A nanobody against a DUF2290 domain-containing protein

The target was a DUF2290 domain-containing protein from Bacillales, and the binder was a nanobody (VHH) of 112 residues. All the complexes described here were modelled, and the binding outcomes were predicted from them, not measured. Residues are numbered sequentially along each chain, not by an antibody scheme.

Target sequence: MTISPAKIFIDYKDAKKILKQLEISFIEEKEKATSLRKSDLTKEFITHSYKNDYRNTYRIARENLDYNLLIEEDGSIFQFGYELDGNEKICDLRYAYYEAPSIQVSYEEYLHDLELNIEECGEVFFEEYSQALSEGELKKNVTSVRYDFSIEHRQELIHPVSHIHIGQQNDIRIPVSFIMTPKNFVAFIVRHIYWNKWRIGMIDPHFREDYLSSYSTGEVMGSVLFSAEEKRDLCFKFNV

Starting design: EVQLVESGGGLVQAGGSLRLSCVASGIDIRNALLAWYRQPPGNERDWVATIQGSEIYYADSVKGRFTVSRDNAKNTLYLQMNSLEPEDTATYYCWDDRNNIWGQGTLVTVSS

Computed backbone of the complex, before any changes:
């Protein structure tokens, strides 16, 4: 594997440009703006992520600031992380996207639903708004997407070294024929989960080129990590 | 003890040059992921450049004007800043990924 921590870090910075170009506003967690180490996730988050309780997993991530990016309009979060082996080589990658389990509205929308507007009120109702968000209606369906790269847990065909999970409480492992970078993951998320914004963004030739080139940063795996038999399985492929 | 110490800051006129140094203690910098950041007065820290082994990356705003280098024998990271602009005025920091530590910073002031 030739992808380095420096490459992952730079690619994460570039991934934010994709979000900005699509006018997807986000807040970057300050402590995670400079480090993408997987061990920076709190023990509380890690412990609850194993319990298959999506609502509490998301709540804990928000409370403990266990995210790199928080999407302002819908409350969704991104996580990006790597681990190194004893030779300072990447042995594990984890990128995750968690949709907020409750319906999110903007402060302006909140005011509008009360027949008020931000010009009249300013931030007068912000605390009430914040309380309403925390008590908001639960969504009937939520989407989570996680990309894993793990040499330790690889089992040829059964547990591919590079794969995507969709949803919770299942054994879905979609094989990926390459090692993904943060830019690859964000491109995947915006393409599918932010489809309307992505579709409009593709009208702009500059964004189209940036998006289409985003997958060039992935690393094609050799036969040791992705065997000839695994290549015959259905998997995500690009830039062949 | 792990420590980073920056130096070389000062006052310089626009178009001038400065070289900053970051001396590392308790870290072998040969393959360490190290970065330069800067904090303009009253603003947040901005990423400037990253180095790891032979890989070097620059922010668009400094590309072509700034150069990162390393002296392994002195365990020192350098930032050569050329064609300085008033917008380059900031406190410059070096940062180490492994230990998540920062130096104390060195102030660079670029006068017009």

The starting design sat against a helix near the target's N-terminus. Binder L33 in CDR1 and Q52 in CDR2 covered target P5 and A6, with Q52 also hydrogen-bonded to the A6 backbone. From CDR2, E55 made a hydrogen bond to target S4, and Y57 lay against target A6 and I10. Farther along the helix, framework W47 met target F9, I10 and K13, and framework D60 paired with target K17.

The remaining contacts fell mostly on target loops. Framework Y37 and W102 touched target T34. In CDR3, W95 rested on target T34 and S35, D97 formed a salt bridge with target R37 and a hydrogen bond with target Y82, and R98 paired with target E88. This design served as the first lead.

1. The opening replacement, Y57W, enlarged the CDR2 tyrosine that lay against target A6 and I10. The variant was predicted to bind far less avidly than the current lead and was set aside. It could not be placed on the target with confidence, so there were no new contacts to explain the result.

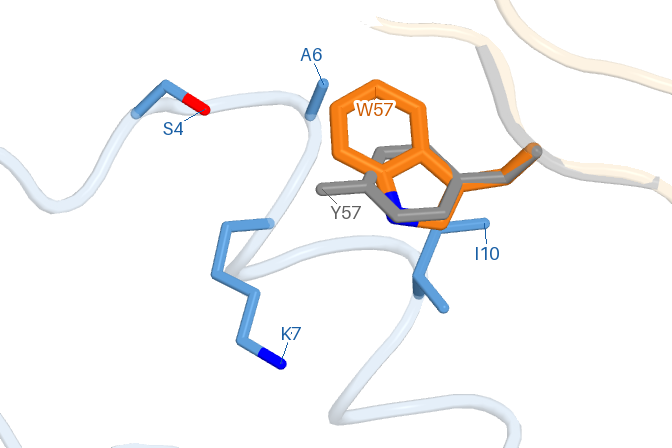
Y57W laid onto the earlier design's pose, with the old side chain in gray, the new one in orange and target S4, A6, K7 and I10 in blue. Each close-up shows one of several predicted models, with close polar atoms joined by dashes; the description keeps to bonds found in a majority of the models.

2. T50V replaced a CDR2 threonine that only grazed target A6, F9 and I10. All told, the variant was expected to bind more strongly, and it became the current lead. V50 settled against target F9 and I10, while binder W95 gained contact with F9 and binder Y37 left target T34. Valine has nearly the shape of threonine, with a methyl in place of the hydroxyl, which probably suited this nonpolar face of the helix.

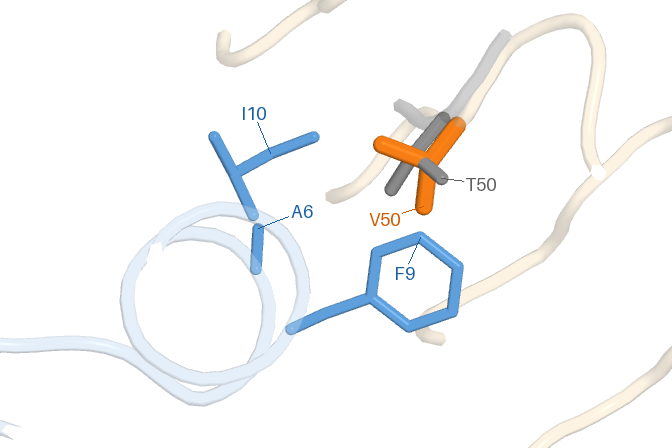
T50V beside target A6, F9 and I10.

3. V50L lengthened the side chain that now rested on target F9 and I10. Owing to this replacement, the modelled complex weakened, and valine stayed. L50 reached target A6 as well, and binder Y37 regained target T34, but binder D97 lost a hydrogen bond that it had made to target S35 in the current lead. The larger side chain may have shifted the binder enough to disturb contacts elsewhere.

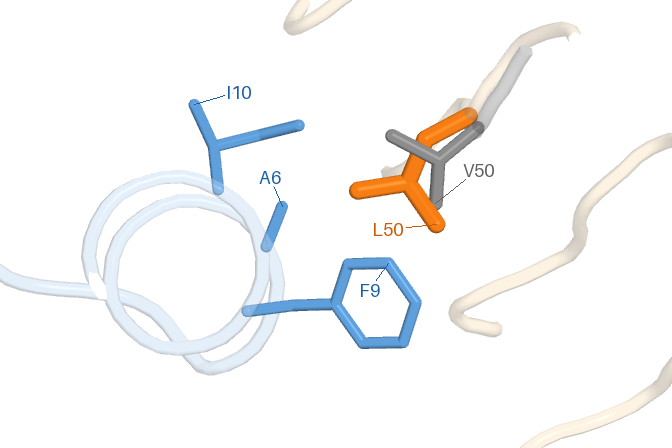
V50L with target A6, F9 and I10.

4. R98Y removed a CDR3 arginine that paired with target E88 but also lay near the like charge of target R37. With tyrosine on the binder, predicted binding was down against the current lead, so arginine was retained. Y98 leaned on target R37 and L84, and binder Y37 touched target F9, but the salt bridge was gone, as was the bond from binder D97 to target S35. The pairing with E88 was apparently worth more than the new packing and the relief of repulsion.

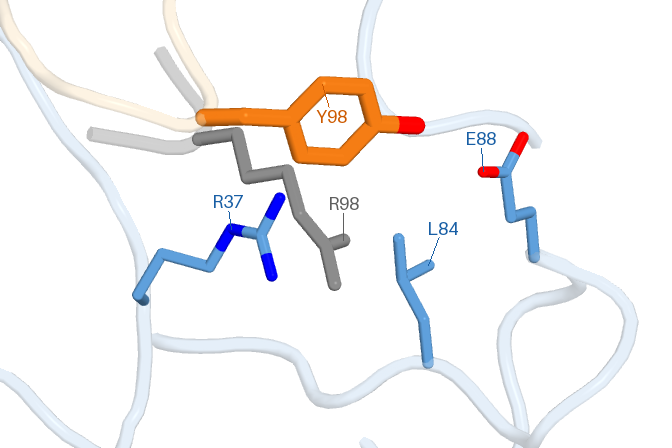
R98Y among target R37, L84 and E88.

5. V50F put an aromatic ring where valine met target F9 and I10. When assessed, this binder was predicted to underperform the current lead, and it was dropped. F50 kept both contacts and extended to target K13. Binder L33 gained target F9, binder Y37 gained target T34, and binder R98 bonded to the backbone of target D85. However, binder W47 lost target F9, and binder W95 lost target T34 and S35, suggesting that the ring made room for itself at the expense of the two tryptophans.

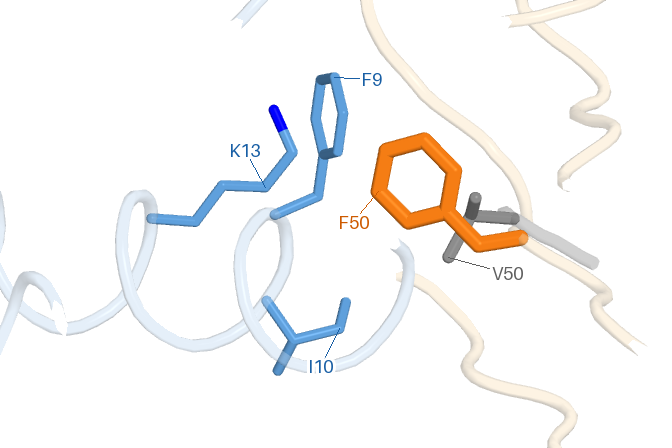
V50F with target F9, I10 and K13.

6. E55Y replaced the CDR2 glutamate that hydrogen-bonded to target S4 and touched target A6. Computed binding worsened greatly, and the current lead stood. Y55 lay against S4 with neither the hydrogen bond nor the A6 contact. A carboxylate often suits the start of a helix, where the backbone carries partial positive charge, and a neutral ring was probably a poor substitute.

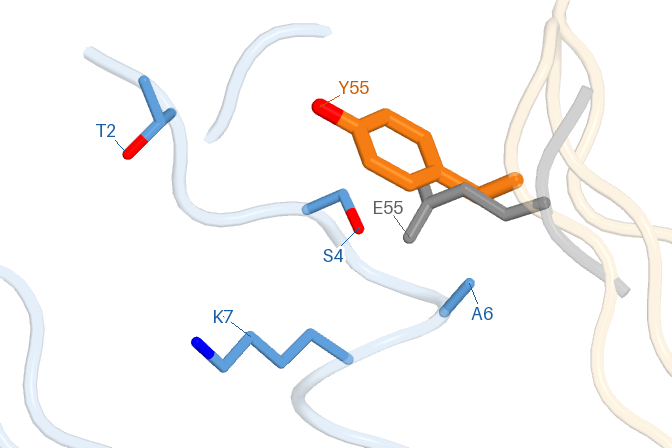
E55Y near target T2, S4, A6 and K7.

7. This round combined Q52W and W95Y. The glutamine had covered target P5 and A6 and bonded to the A6 backbone, while the tryptophan had touched target F9, T34 and S35. The variant was predicted to bind about as well as the current lead and was not adopted. W52 spread over target P5, A6, L84 and E88 without the hydrogen bond, and Y95 kept only T34. Binder Y37 gained target F9, while binder D97 lost its salt bridge to target R37. Gains and losses may have cancelled, but neither replacement was tested alone.

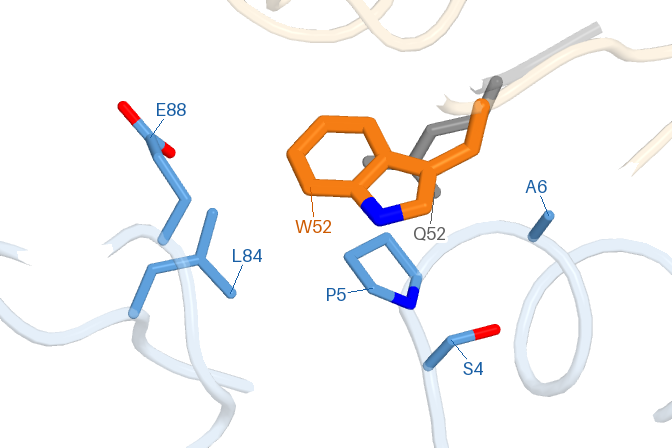
Q52W with target S4, P5, A6, L84 and E88.

8. L33F and Y57W were made together, at a leucine touching target P5 and A6 and a tyrosine touching target A6 and I10. Overall, the variant was predicted to bind more strongly, and both replacements joined V50 in the current lead. F33 added target F9 to the old contacts, and W57 added target K7. Binder Y37, V50 and R98 gained packing against target T34, A6 and E88, respectively, while binder W47 and W95 lost F9. The two rings plausibly enclosed the helix more fully, though neither could be credited separately. Y57W had fared very poorly alone in the starting design, so its effect seemed to depend on the residues at 33, 50 or both.

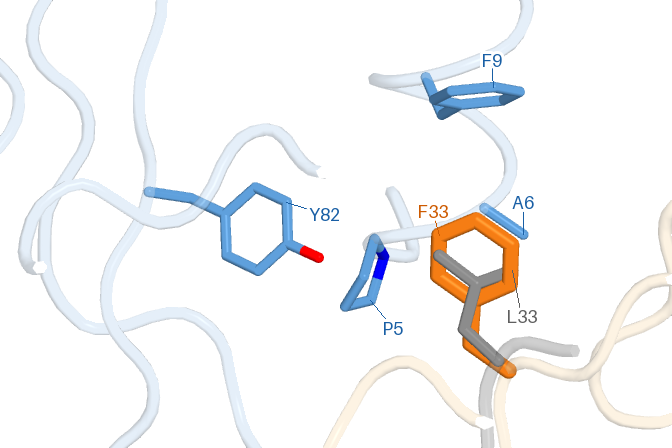
L33F beside target P5, A6, F9 and Y82.

9. F33S exchanged the ring covering target P5, A6 and F9 for a small polar side chain. As a result, the complex was predicted to weaken sharply, and phenylalanine was kept. No reliable binding arrangement emerged. Serine presumably left this nonpolar patch largely uncovered.

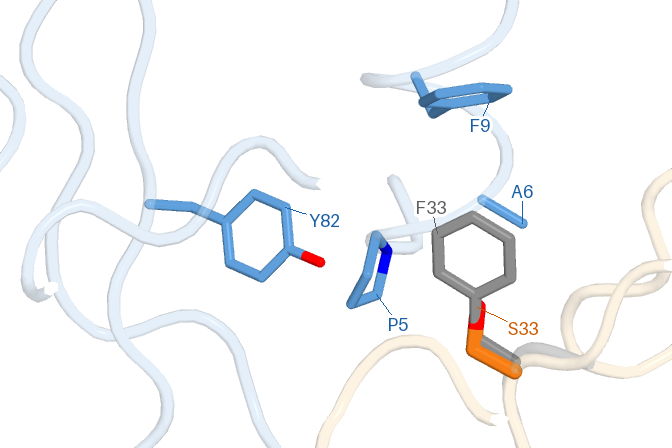
F33S laid onto the earlier design's pose, with target P5, A6, F9 and Y82.

10. F33V placed a small, branched hydrocarbon at the same site over target P5, A6 and F9. With valine there, expected binding was far down on the current lead, which remained unchanged. The binder's position was again uncertain. Nonpolar character alone seemed insufficient, perhaps because valine lacked the reach of the ring.

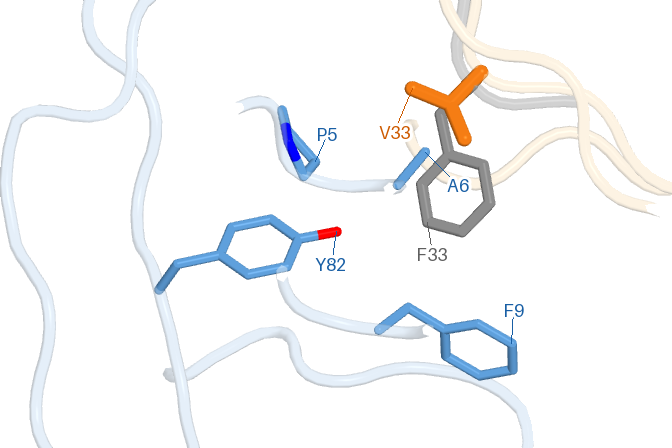
F33V superimposed on the earlier design's pose, beside target P5, A6, F9 and Y82.

11. F33W substituted a larger aromatic group for the phenyl ring on target P5, A6 and F9. On assessment, the binder was predicted to underperform the current lead by a wide margin and was discarded. Modelling gave no trustworthy placement from which to read contacts. Together with the two preceding rounds, this suggested a site with narrow limits on size and shape.

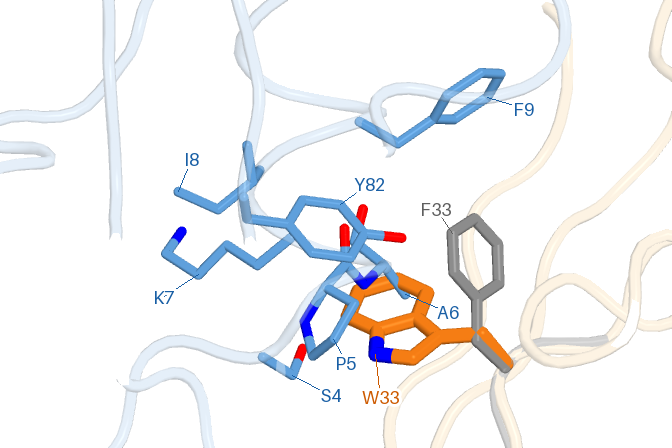
F33W laid onto the earlier design's pose, with target S4 through F9 and Y82.

12. Q52M and R98L made two polar positions nonpolar. In the current lead, Q52 touched target S4 and A6 and bonded to the A6 backbone, while R98 lay against target E88 in a salt bridge. Predicted binding worsened severely, and neither replacement was carried forward. The variant had no dependable pose. Neither new side chain could have supplied the original polar interaction, a likely cost, although their shares of the loss could not be separated.

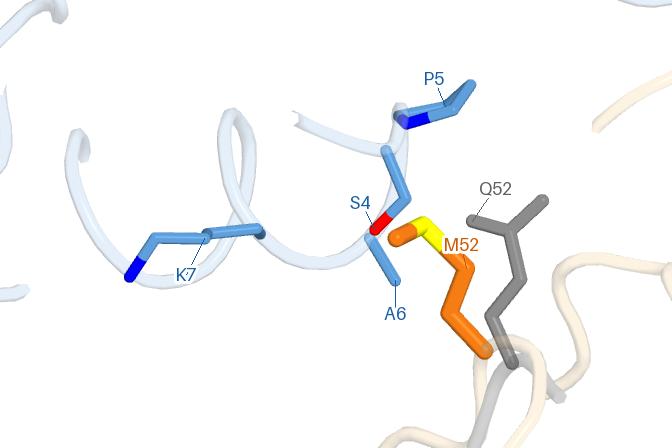
Q52M overlaid on the earlier design's pose, with target S4, P5, A6 and K7.

13. R98Y was tried again, now alongside F33 and W57, replacing the arginine that packed and paired with target E88. The variant was expected to bind far less avidly than the current lead, so R98 stayed. This time the tyrosine merely brushed target R37. The salt bridge had been lost with almost no packing in return, which may explain why the penalty exceeded that of round 4.

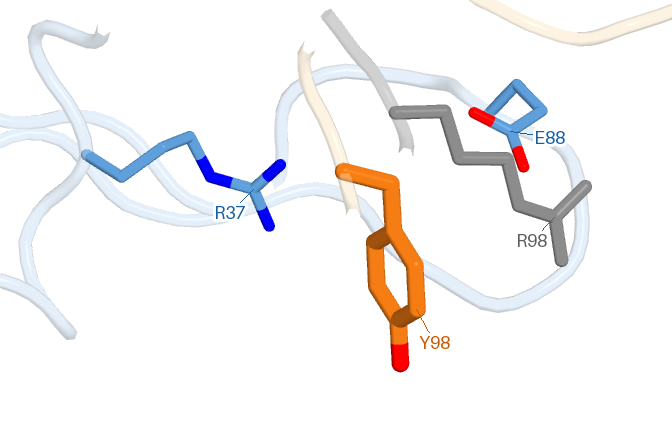
R98Y with target R37 and E88.

14. D97E added one methylene to the CDR3 aspartate that paired with target R37 and hydrogen-bonded to target Y82. All told, the variant was computed to bind more strongly, and it became the current lead. E97 preserved both polar interactions and also lay against target S35 and R37. Binder D60 recovered its salt bridge with target K17, while binder R98 lost its packing against target E88 but kept the charge pair. The longer side chain probably allowed the same chemistry with a better fit.

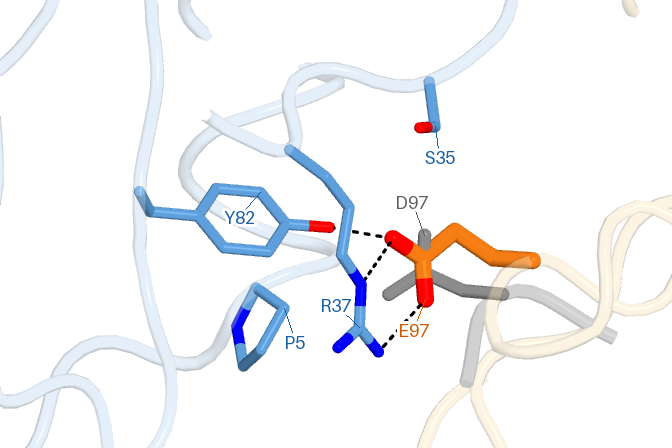
D97E among target P5, S35, R37 and Y82.

15. V50Y and Q52F introduced two rings into CDR2, where valine touched target A6, F9 and I10, and glutamine touched A6 and bonded to its backbone. Owing to the pair, the modelled complex weakened, and the current lead was retained. Y50 met target F9, I10 and K13 and hydrogen-bonded to K13, F52 lay on target S4 and P5, and binder E97 gained F9. Binder positions 50, 52 and 57 all lost target A6, and binder D60 parted from target K17. The combined bulk may have changed how CDR2 sat on the helix.

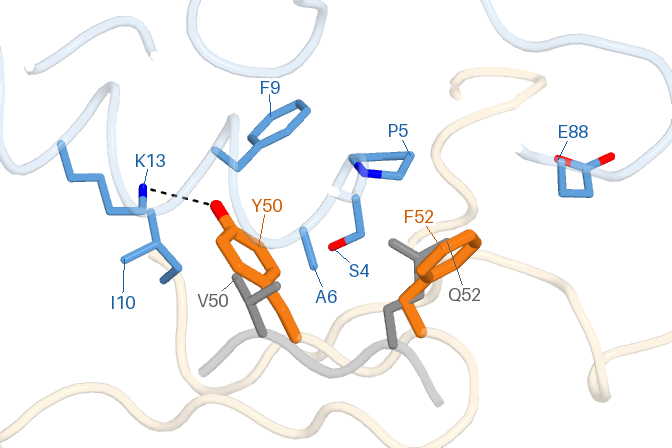
V50Y and Q52F with target S4, P5, A6, F9, I10, K13 and E88.

The best design was the lead from round 14, which carried L33F, T50V, Y57W and D97E. It was predicted to bind far better than the starting design, and its interface was modelled with confidence.

Final design: EVQLVESGGGLVQAGGSLRLSCVASGIDIRNAFLAWYRQPPGNERDWVAVIQGSEIWYADSVKGRFTVSRDNAKNTLYLQMNSLEPEDTATYYCWDERNNIWGQGTLVTVSS

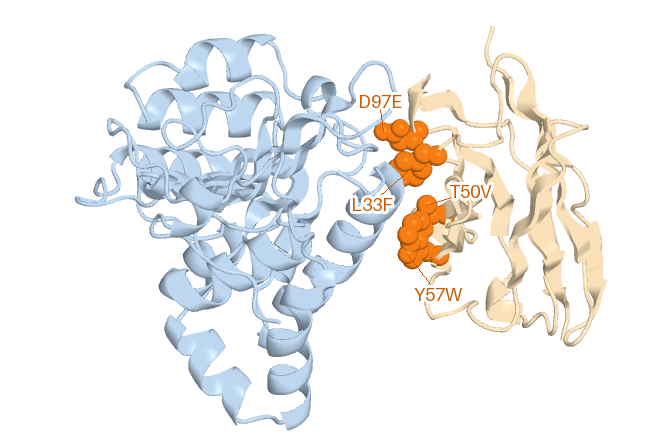
The whole final complex, with the target in pale blue, the binder in pale orange and the side chains that differ from the start as orange spheres.

The predictions favored a closely fitted nonpolar cover over target P5, A6, F9 and I10. On the binder, this meant phenylalanine at 33 and compact valine at 50, with tryptophan at 57 favored only in their company. Binder W47 continued the cover along the helix, and W95 linked target F9 to the loop at T34 and S35.

Around that patch, the predictions favored matched polar partners: binder glutamate at 55 for target S4, glutamate at 97 for target R37 and Y82, and arginine at 98 for target E88. Binder Q52 supplied a hydrogen bond to the target backbone, though it was never changed alone. Framework E44 and D60 paired with target K30 and K17 in the final model, but their importance was untested. The changes to avoid were serine, valine or tryptophan at 33, side chains larger than valine at 50, and the exchange of charge for neutral bulk at 55 or 98.